# Fitting a minibinder to a helix and its neighbouring strands

The surface our binder covers is made of a helix and the strands beside it. The helix presents lysine, arginine and aspartate side chains around a nonpolar isoleucine and leucine, and the strands add aromatic rings and more acidic groups. This surface belongs to our target, a putative restriction endonuclease domain-containing protein from Spirosomataceae.

The target sequence: MEAVAEKLYSLEEYFAFCETHEGRFEFVNGEIIEMPGETTTSNRIASNVHFHLRGILEGRPYELYQNSVKLKVEDGRVVRIPDFMVCEEKGDAIKYTTFPILIVEVLSESTAKTDRIDKLREYSHEPSLIYYLMIEQAKCGIEMYTRDGDHLCFEFYDKMEDVIKLPYFNAELPVSAIYKKIVF

The starting design, a 93-residue minibinder: SKLRELADKIMEIMEENKENADEYLEIFEELLEEVSKYKKKVDVEKVIEIVDQLPEEIAELMKEIIEESGGDAAEIKETVKVSIEYLEELRAQ

Folding the sequences together gives this model.
């Protein structure tokens, strides 16, 4: 058995580990955590969001990333791999990105439930973050947190005819676009 | 984090007492409804009134969550939702 040793890794050791091991790995307080594979439904939802926002944001100073791109938060204490994100354009990105504006996580049964508690706090601490969406894949349901000063304010969308307003981008994101071709 | 540790401890107690999952769900759903009324910080006294319907051990942990979050509605709401989802999982067993 080739289990990851129970030791604390530096951020540099984490990146080196990722270059020599197959899989997707997050980094939390010195621990390397292997991420489960995503479902085809989860991937399609992230792709729908990506397609919709790419059409709107093309030519504007943002980077759009889906799956497998590392996001460094908490001053390097944490590295996450969100299902989709929009970041500030900061030139060439190589091993990770920063300055997230919008983050999407597609919820799954295989992820520890309490990860949501930590991720909410971690993402809320990034000053660039405006929108954080947690999207259900088994039913129509989207939890959205929007920055208002020092807080993230909650909204919930559960109808296919709902339209999410994204005034920071001067854009809209219909719930029907998120769930295009998804069968519950 | 401290919030995660507290939530994990609540979930452990729920698993040890999973016969009571329906009772816990009813109270946590009332709690979710109350917390969801607030944009930034909850009315702590109103939230505690609901929390006090829970068994003492769980109620004390929920009060620690409220204190650790500084009454932040988003953080409290997420801990409550995680608890509800876990209870639903236990009930399906």

All structures and changes in binding here are computed, not measured.

The binder's first helix meets target Thr114, Asp115 and Asp118. Its fifth helix runs across both the target helix and the strands, while a loop reaches target Asp148 and His151. In each trial, a script makes substitutions in the best design so far, which we call the template.

## 1. Glu85 to Asp

We begin with the binder carrying Glu85 to Asp, which is predicted to roughly match the template in binding. The shorter acid, on the fifth helix, still rests against target Lys113 and forms a salt bridge with Arg116, so either length seems to serve. The template stays.

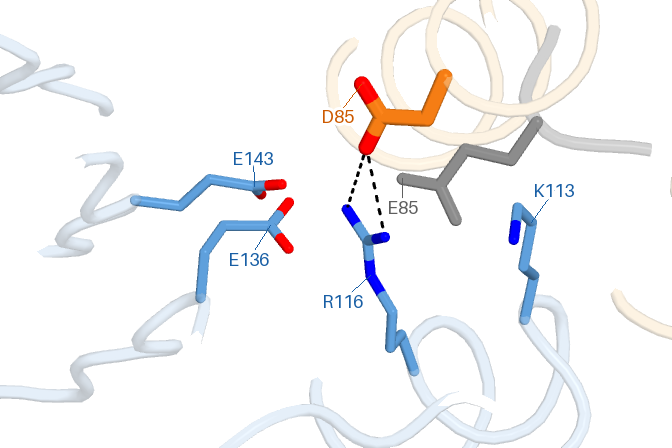
Glu85 to Asp, with the old side chain gray, the new one orange, and target Lys113, Arg116, Glu136 and Glu143 blue. Throughout, dashed lines are the polar contacts of just the one model drawn; only those that persist from model to model count as bonds in the text.

## 2. Asp8 to Leu and Asp72 to His

With Asp8 to Leu and Asp72 to His on the binder, predicted affinity decreases. On the first helix, leucine touches target Thr114 but cannot make the aspartate's hydrogen bond. In a loop, the new histidine keeps a hydrogen bond to target His151 and leans against it, while binder Lys40 and Lys41 lose contact with that residue. Either substitution could be responsible, and neither is kept.

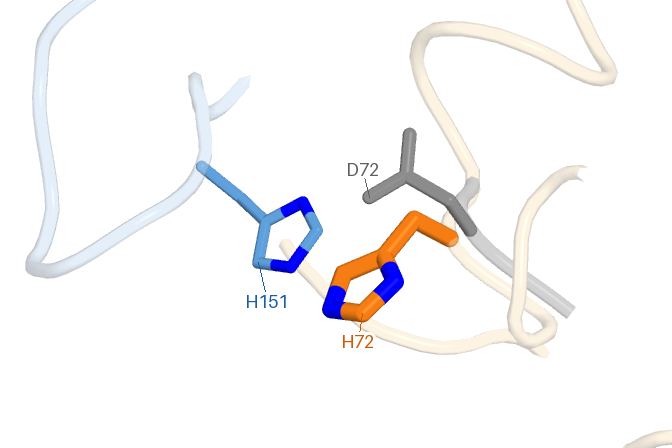
Asp72 to His beside target His151.

## 3. Glu75 to Leu

The Glu75 to Leu variant is expected to bind more tightly than the template. This fifth-helix glutamate forms a salt bridge with target Arg121, whereas leucine lies against both Arg121 and Leu120. Arginine has a hydrocarbon stem beneath its charged tip, and covering nonpolar surface here is probably worth more than the charge pair. Leu75 enters the template.

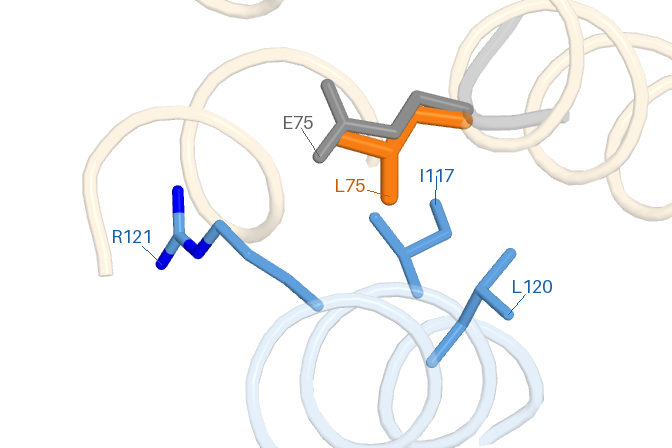
Glu75 to Leu with target Ile117, Leu120 and Arg121.

## 4. Arg4 to Tyr and Leu75 to Met

According to the prediction, the variant with Arg4 to Tyr and Leu75 to Met binds far worse. It cannot be placed reliably on the target, so we have only the old contacts to read. Binder Arg4, on the first helix, pairs with target Asp115 and Asp118, which neutral tyrosine cannot do. That loss may matter, but the binder's Leu75 is gone too. We keep the template.

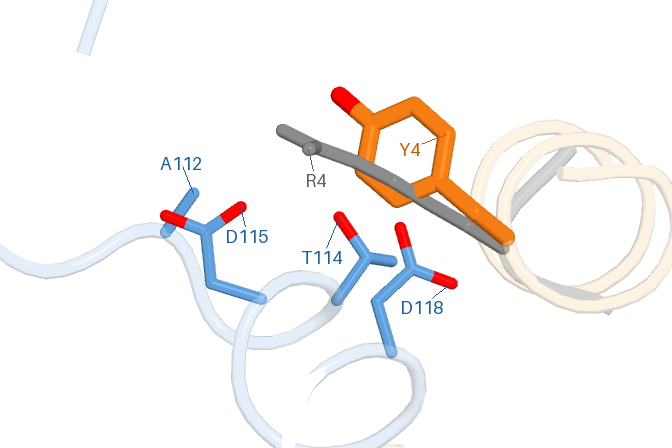
Arg4 to Tyr with target Thr114, Asp115 and Asp118.

## 5. Asp22 to Glu and Glu78 to Val

With Asp22 to Glu and Glu78 to Val, modelled engagement with the target intensifies. Binder position 22, on the second helix, has no lasting target contact before or after. On the fifth helix, Glu78 pairs with target Arg116 and hydrogen-bonds to Tyr145, but sits near the like-charged Glu143. Valine gives up those polar interactions and nestles against target Arg116, Ile117 and Leu120.

A nonpolar group plausibly suits this spot, since shielding a charge from water is costly, although the trial does not separate the substitutions. Both carry forward.

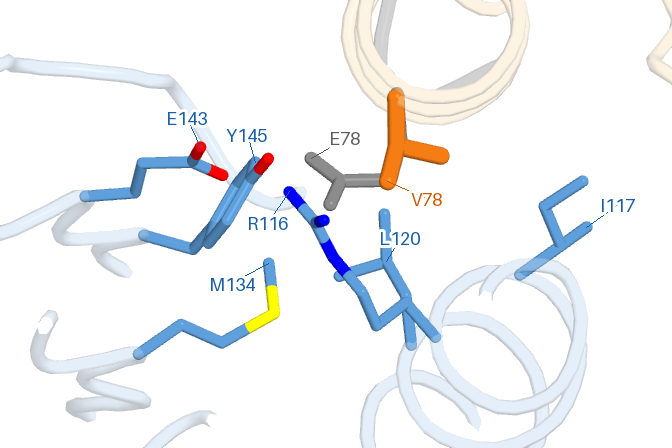
Glu78 to Val among target Arg116, Ile117, Leu120, Met134, Glu143 and Tyr145.

## 6. Lys40 to Glu and Val78 to Ala

Lys40 to Glu with Val78 to Ala leaves the binder's predicted hold far looser. Reversing the charge in the loop removes a salt bridge to target Asp148. Alanine only grazes target Ile117 and Leu120, and binder Thr79 also loses touch with Ile117. Lost attraction and an underfilled patch may both contribute, and we discard the pair.

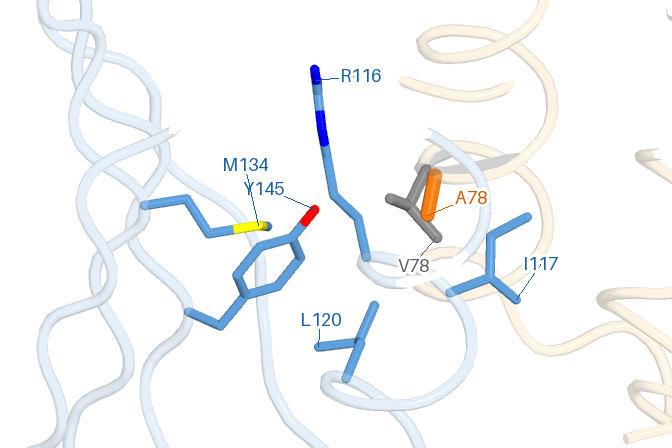
Val78 to Ala facing target Arg116, Ile117 and Leu120.

## 7. Ser1 to His

Next is the binder carrying Ser1 to His, whose computed binding is about level with the template's. Serine, at the start of the chain, hydrogen-bonds to target Asp118, while histidine merely brushes Asp118 and Asn29. That bond apparently adds little, perhaps because chain ends tend to be mobile. Serine stays.

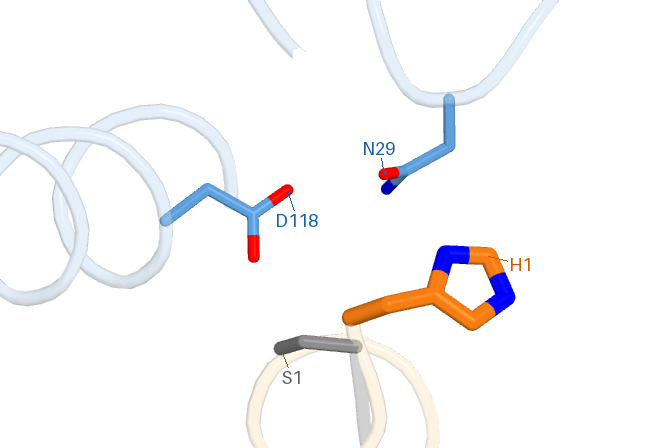
Ser1 to His near target Asn29 and Asp118.

## 8. Lys40 to His and Leu75 to Met

Put Lys40 to His and Leu75 to Met on the binder, and predicted affinity is about unchanged. Histidine replaces the salt bridge to target Asp148 with a hydrogen bond. Methionine covers target Leu120 and Arg121 and also reaches Ile117, though binder Leu3 loses its contact there. Methionine's acceptability here suggests that the tyrosine was the larger problem in trial 4. Neither substitution is adopted.

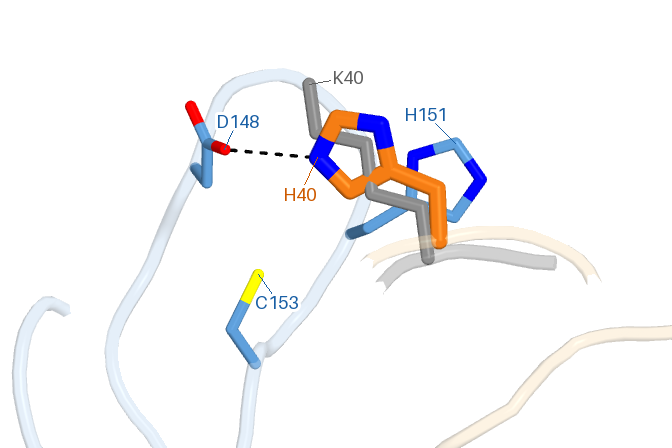
Lys40 to His with target Asp148, His151 and Cys153.

## 9. Lys77 to Val

The Lys77 to Val variant should, by prediction, bind more tightly than the template. Both side chains reach from the fifth helix to target Phe154, on a strand. Binder Lys81 now touches that ring too, giving up its salt bridge to target Glu143. A compact hydrocarbon may be a better neighbour for the ring than a flexible, charged lysine. Val77 joins the template.

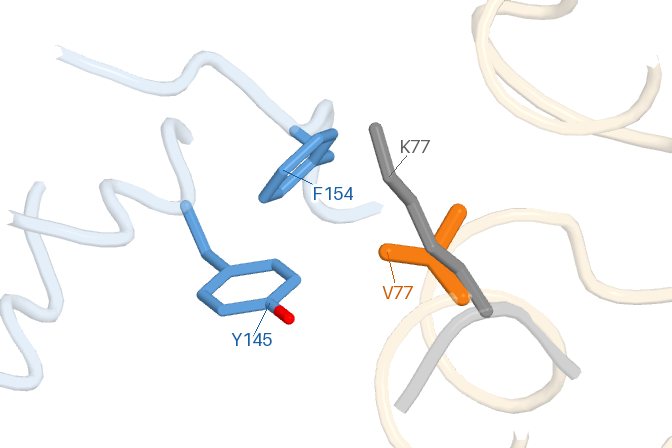
Lys77 to Val beside target Tyr145 and Phe154.

## 10. Asp8 to Glu and Ser83 to Met

The calculation has the variant with Asp8 to Glu and Ser83 to Met binding better than the template. Glutamate touches and hydrogen-bonds to target Thr114, just as aspartate does. Position 83, on the binder's fifth helix, makes no consistent target contact either way, and binder Tyr86 eases off target Lys113. These contacts do not explain the gain. We carry both substitutions forward.

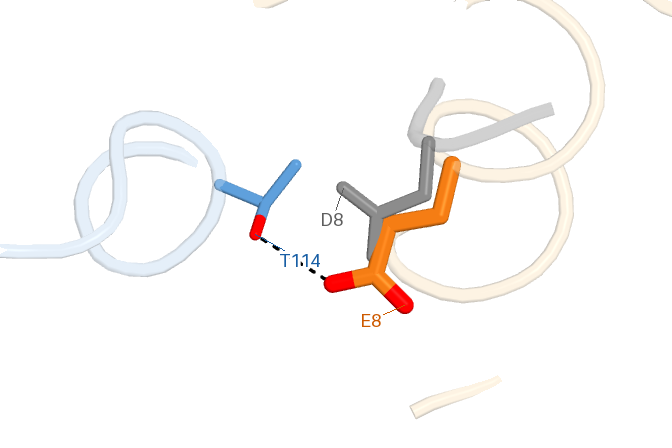
Asp8 to Glu next to target Thr114.

## 11. Ile48 to Val

With Ile48 to Val, engagement is expected to remain steady. The substitution trims one carbon from the binder's third helix, where neither side chain maintains contact with the target. The template is unchanged.

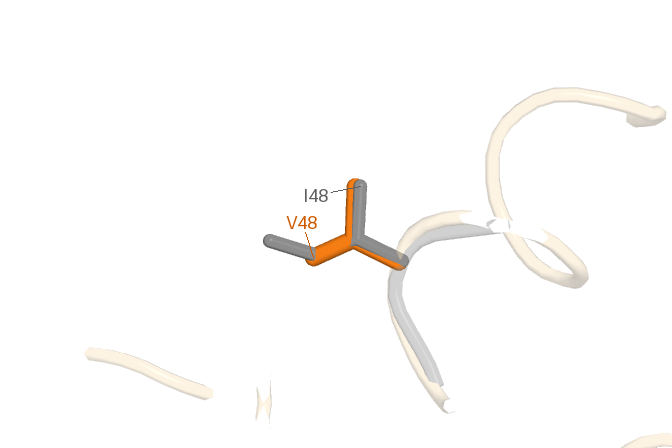
Ile48 to Val, with no target residue near enough to draw.

## 12. Arg4 to Glu and Tyr86 to Val

Arg4 to Glu with Tyr86 to Val leaves the modelled hold looser. Glutamate puts a negative charge beside target Asp115 and Asp118, losing the arginine's salt bridges and its hydrogen bond to Thr114. On the fifth helix, valine settles against target Lys113, which tyrosine only skims. Repulsion is a natural explanation, but we cannot rule out a cost from the valine. Both are dropped.

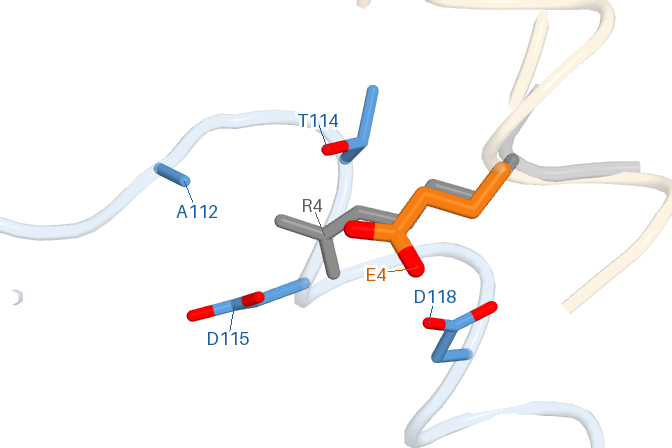
Arg4 to Glu with target Thr114, Asp115 and Asp118.

## 13. Glu85 to Ile

Now take the binder carrying Glu85 to Ile, which is predicted to underperform the template. Isoleucine still touches target Lys113 but cannot pair with Arg116. Recall that aspartate keeps that salt bridge at no evident cost. The bridge therefore seems to outweigh any repulsion from target Glu136 and Glu143 nearby. Glutamate stays.

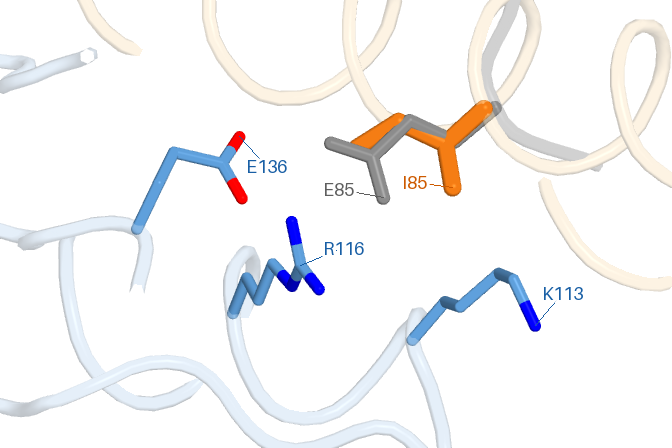
Glu85 to Ile near target Lys113, Arg116 and Glu136.

## 14. Lys40 to Asn and Val78 to Trp

With Lys40 to Asn and Val78 to Trp on the binder, computed affinity falls sharply. No trustworthy bound arrangement emerges, so any explanation is tentative. Tryptophan may be too bulky for valine's place against target Arg116, Ile117 and Leu120, and asparagine has no charge to offer target Asp148. We retain the template.

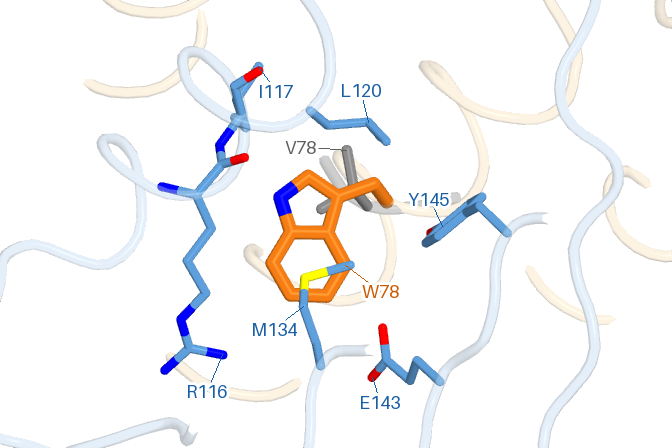
Val78 to Trp with target Arg116, Ile117, Leu120, Met134 and Tyr145.

## 15. Val78 to Glu and Thr79 to Val

The variant with Val78 to Glu and Thr79 to Val is expected to bind less tightly. The restored glutamate regains its bonds to target Arg116 and Tyr145, along with its closeness to the negative Glu143. Binder position 79 touches target Ile117 either way, while binder Lys40 loses its salt bridge to target Asp148. This agrees with trial 5 in suggesting valine over glutamate at position 78, though again two things change at once. Neither is kept.

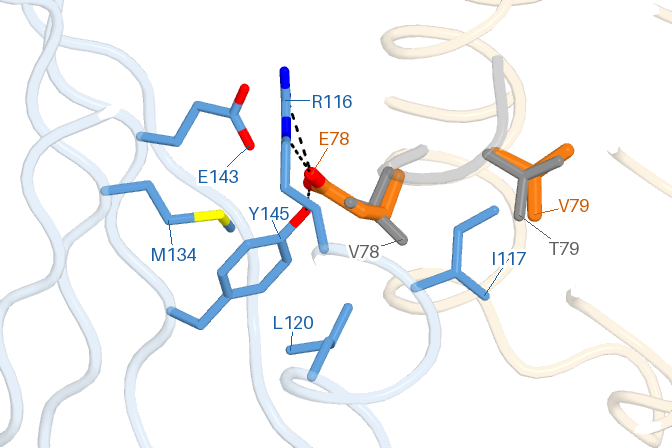
Val78 to Glu and Thr79 to Val with target Arg116, Ile117, Leu120, Glu143 and Tyr145.

## 16. Glu85 to Trp

According to the prediction, the Glu85 to Trp variant binds worse than the template. The large ring spreads over target Glu109, Lys113 and Arg116, but the salt bridge is gone. Added surface evidently does not make up for the acid, and the template stands.

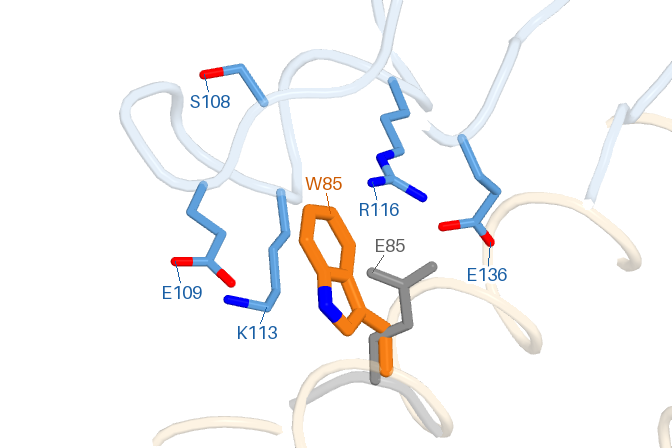
Glu85 to Trp among target Glu109, Lys113, Arg116 and Glu136.

## 17. Arg4 to Lys and Lys40 to Tyr

With Arg4 to Lys and Lys40 to Tyr, predicted engagement remains about steady. The new lysine keeps the salt bridge to target Asp115, though not the one to Asp118 or the hydrogen bond to Thr114. Tyrosine hydrogen-bonds to target Asp148 and lies against His151 and Cys153. Each may be an adequate substitute, or their effects may cancel. We leave the template as it is.

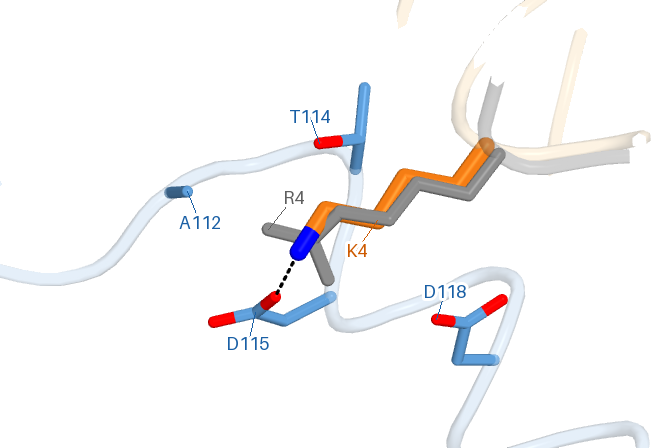
Arg4 to Lys with target Thr114, Asp115 and Asp118.

## What this target wants from a binder

The best design overall comes from trial 10: SKLRELAEKIMEIMEENKENAEEYLEIFEELLEEVSKYKKKVDVEKVIEIVDQLPEEIAELMKEIIEESGGDAALIVVTVKVMIEYLEELRAQ

It carries Asp8 to Glu, Asp22 to Glu, Glu75 to Leu, Lys77 to Val, Glu78 to Val and Ser83 to Met. It is predicted to bind far better than the starting design, and its interface is modelled with confidence.

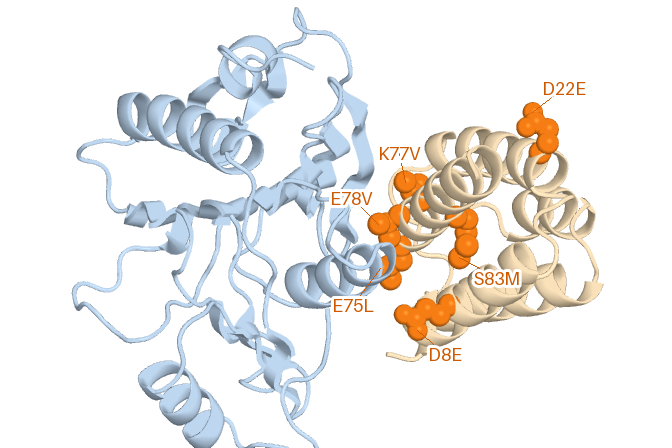
The final complex, with the target pale blue, the binder pale orange and the side chains that differ from the start as orange spheres.

The predictions favor a nonpolar centre on the binder's fifth helix. Leucine at 75, against target Leu120 and Arg121, and valine at 77, against target Phe154, each help as single substitutions. Valine also appears to suit binder position 78, over target Ile117 and Leu120, although that evidence comes entirely from pairs.

Around this centre, the predictions favor complementary polar groups. The clearest case is an acid at binder position 85, facing target Arg116. The paired trials suggest a positive residue at binder position 4 for target Asp115 and Asp118, a salt bridge or hydrogen bond from 40 to target Asp148, and perhaps a hydrogen bond from 8 to target Thr114. Binder Glu22 and Met83 have no demonstrated role of their own.

The predictions argue against trading the binder's acid at 85 for a hydrophobic group. With less certainty about the individual cause, they also discourage acids at 4 or 40, tyrosine at 4, and a tiny, very bulky or acidic side chain at 78.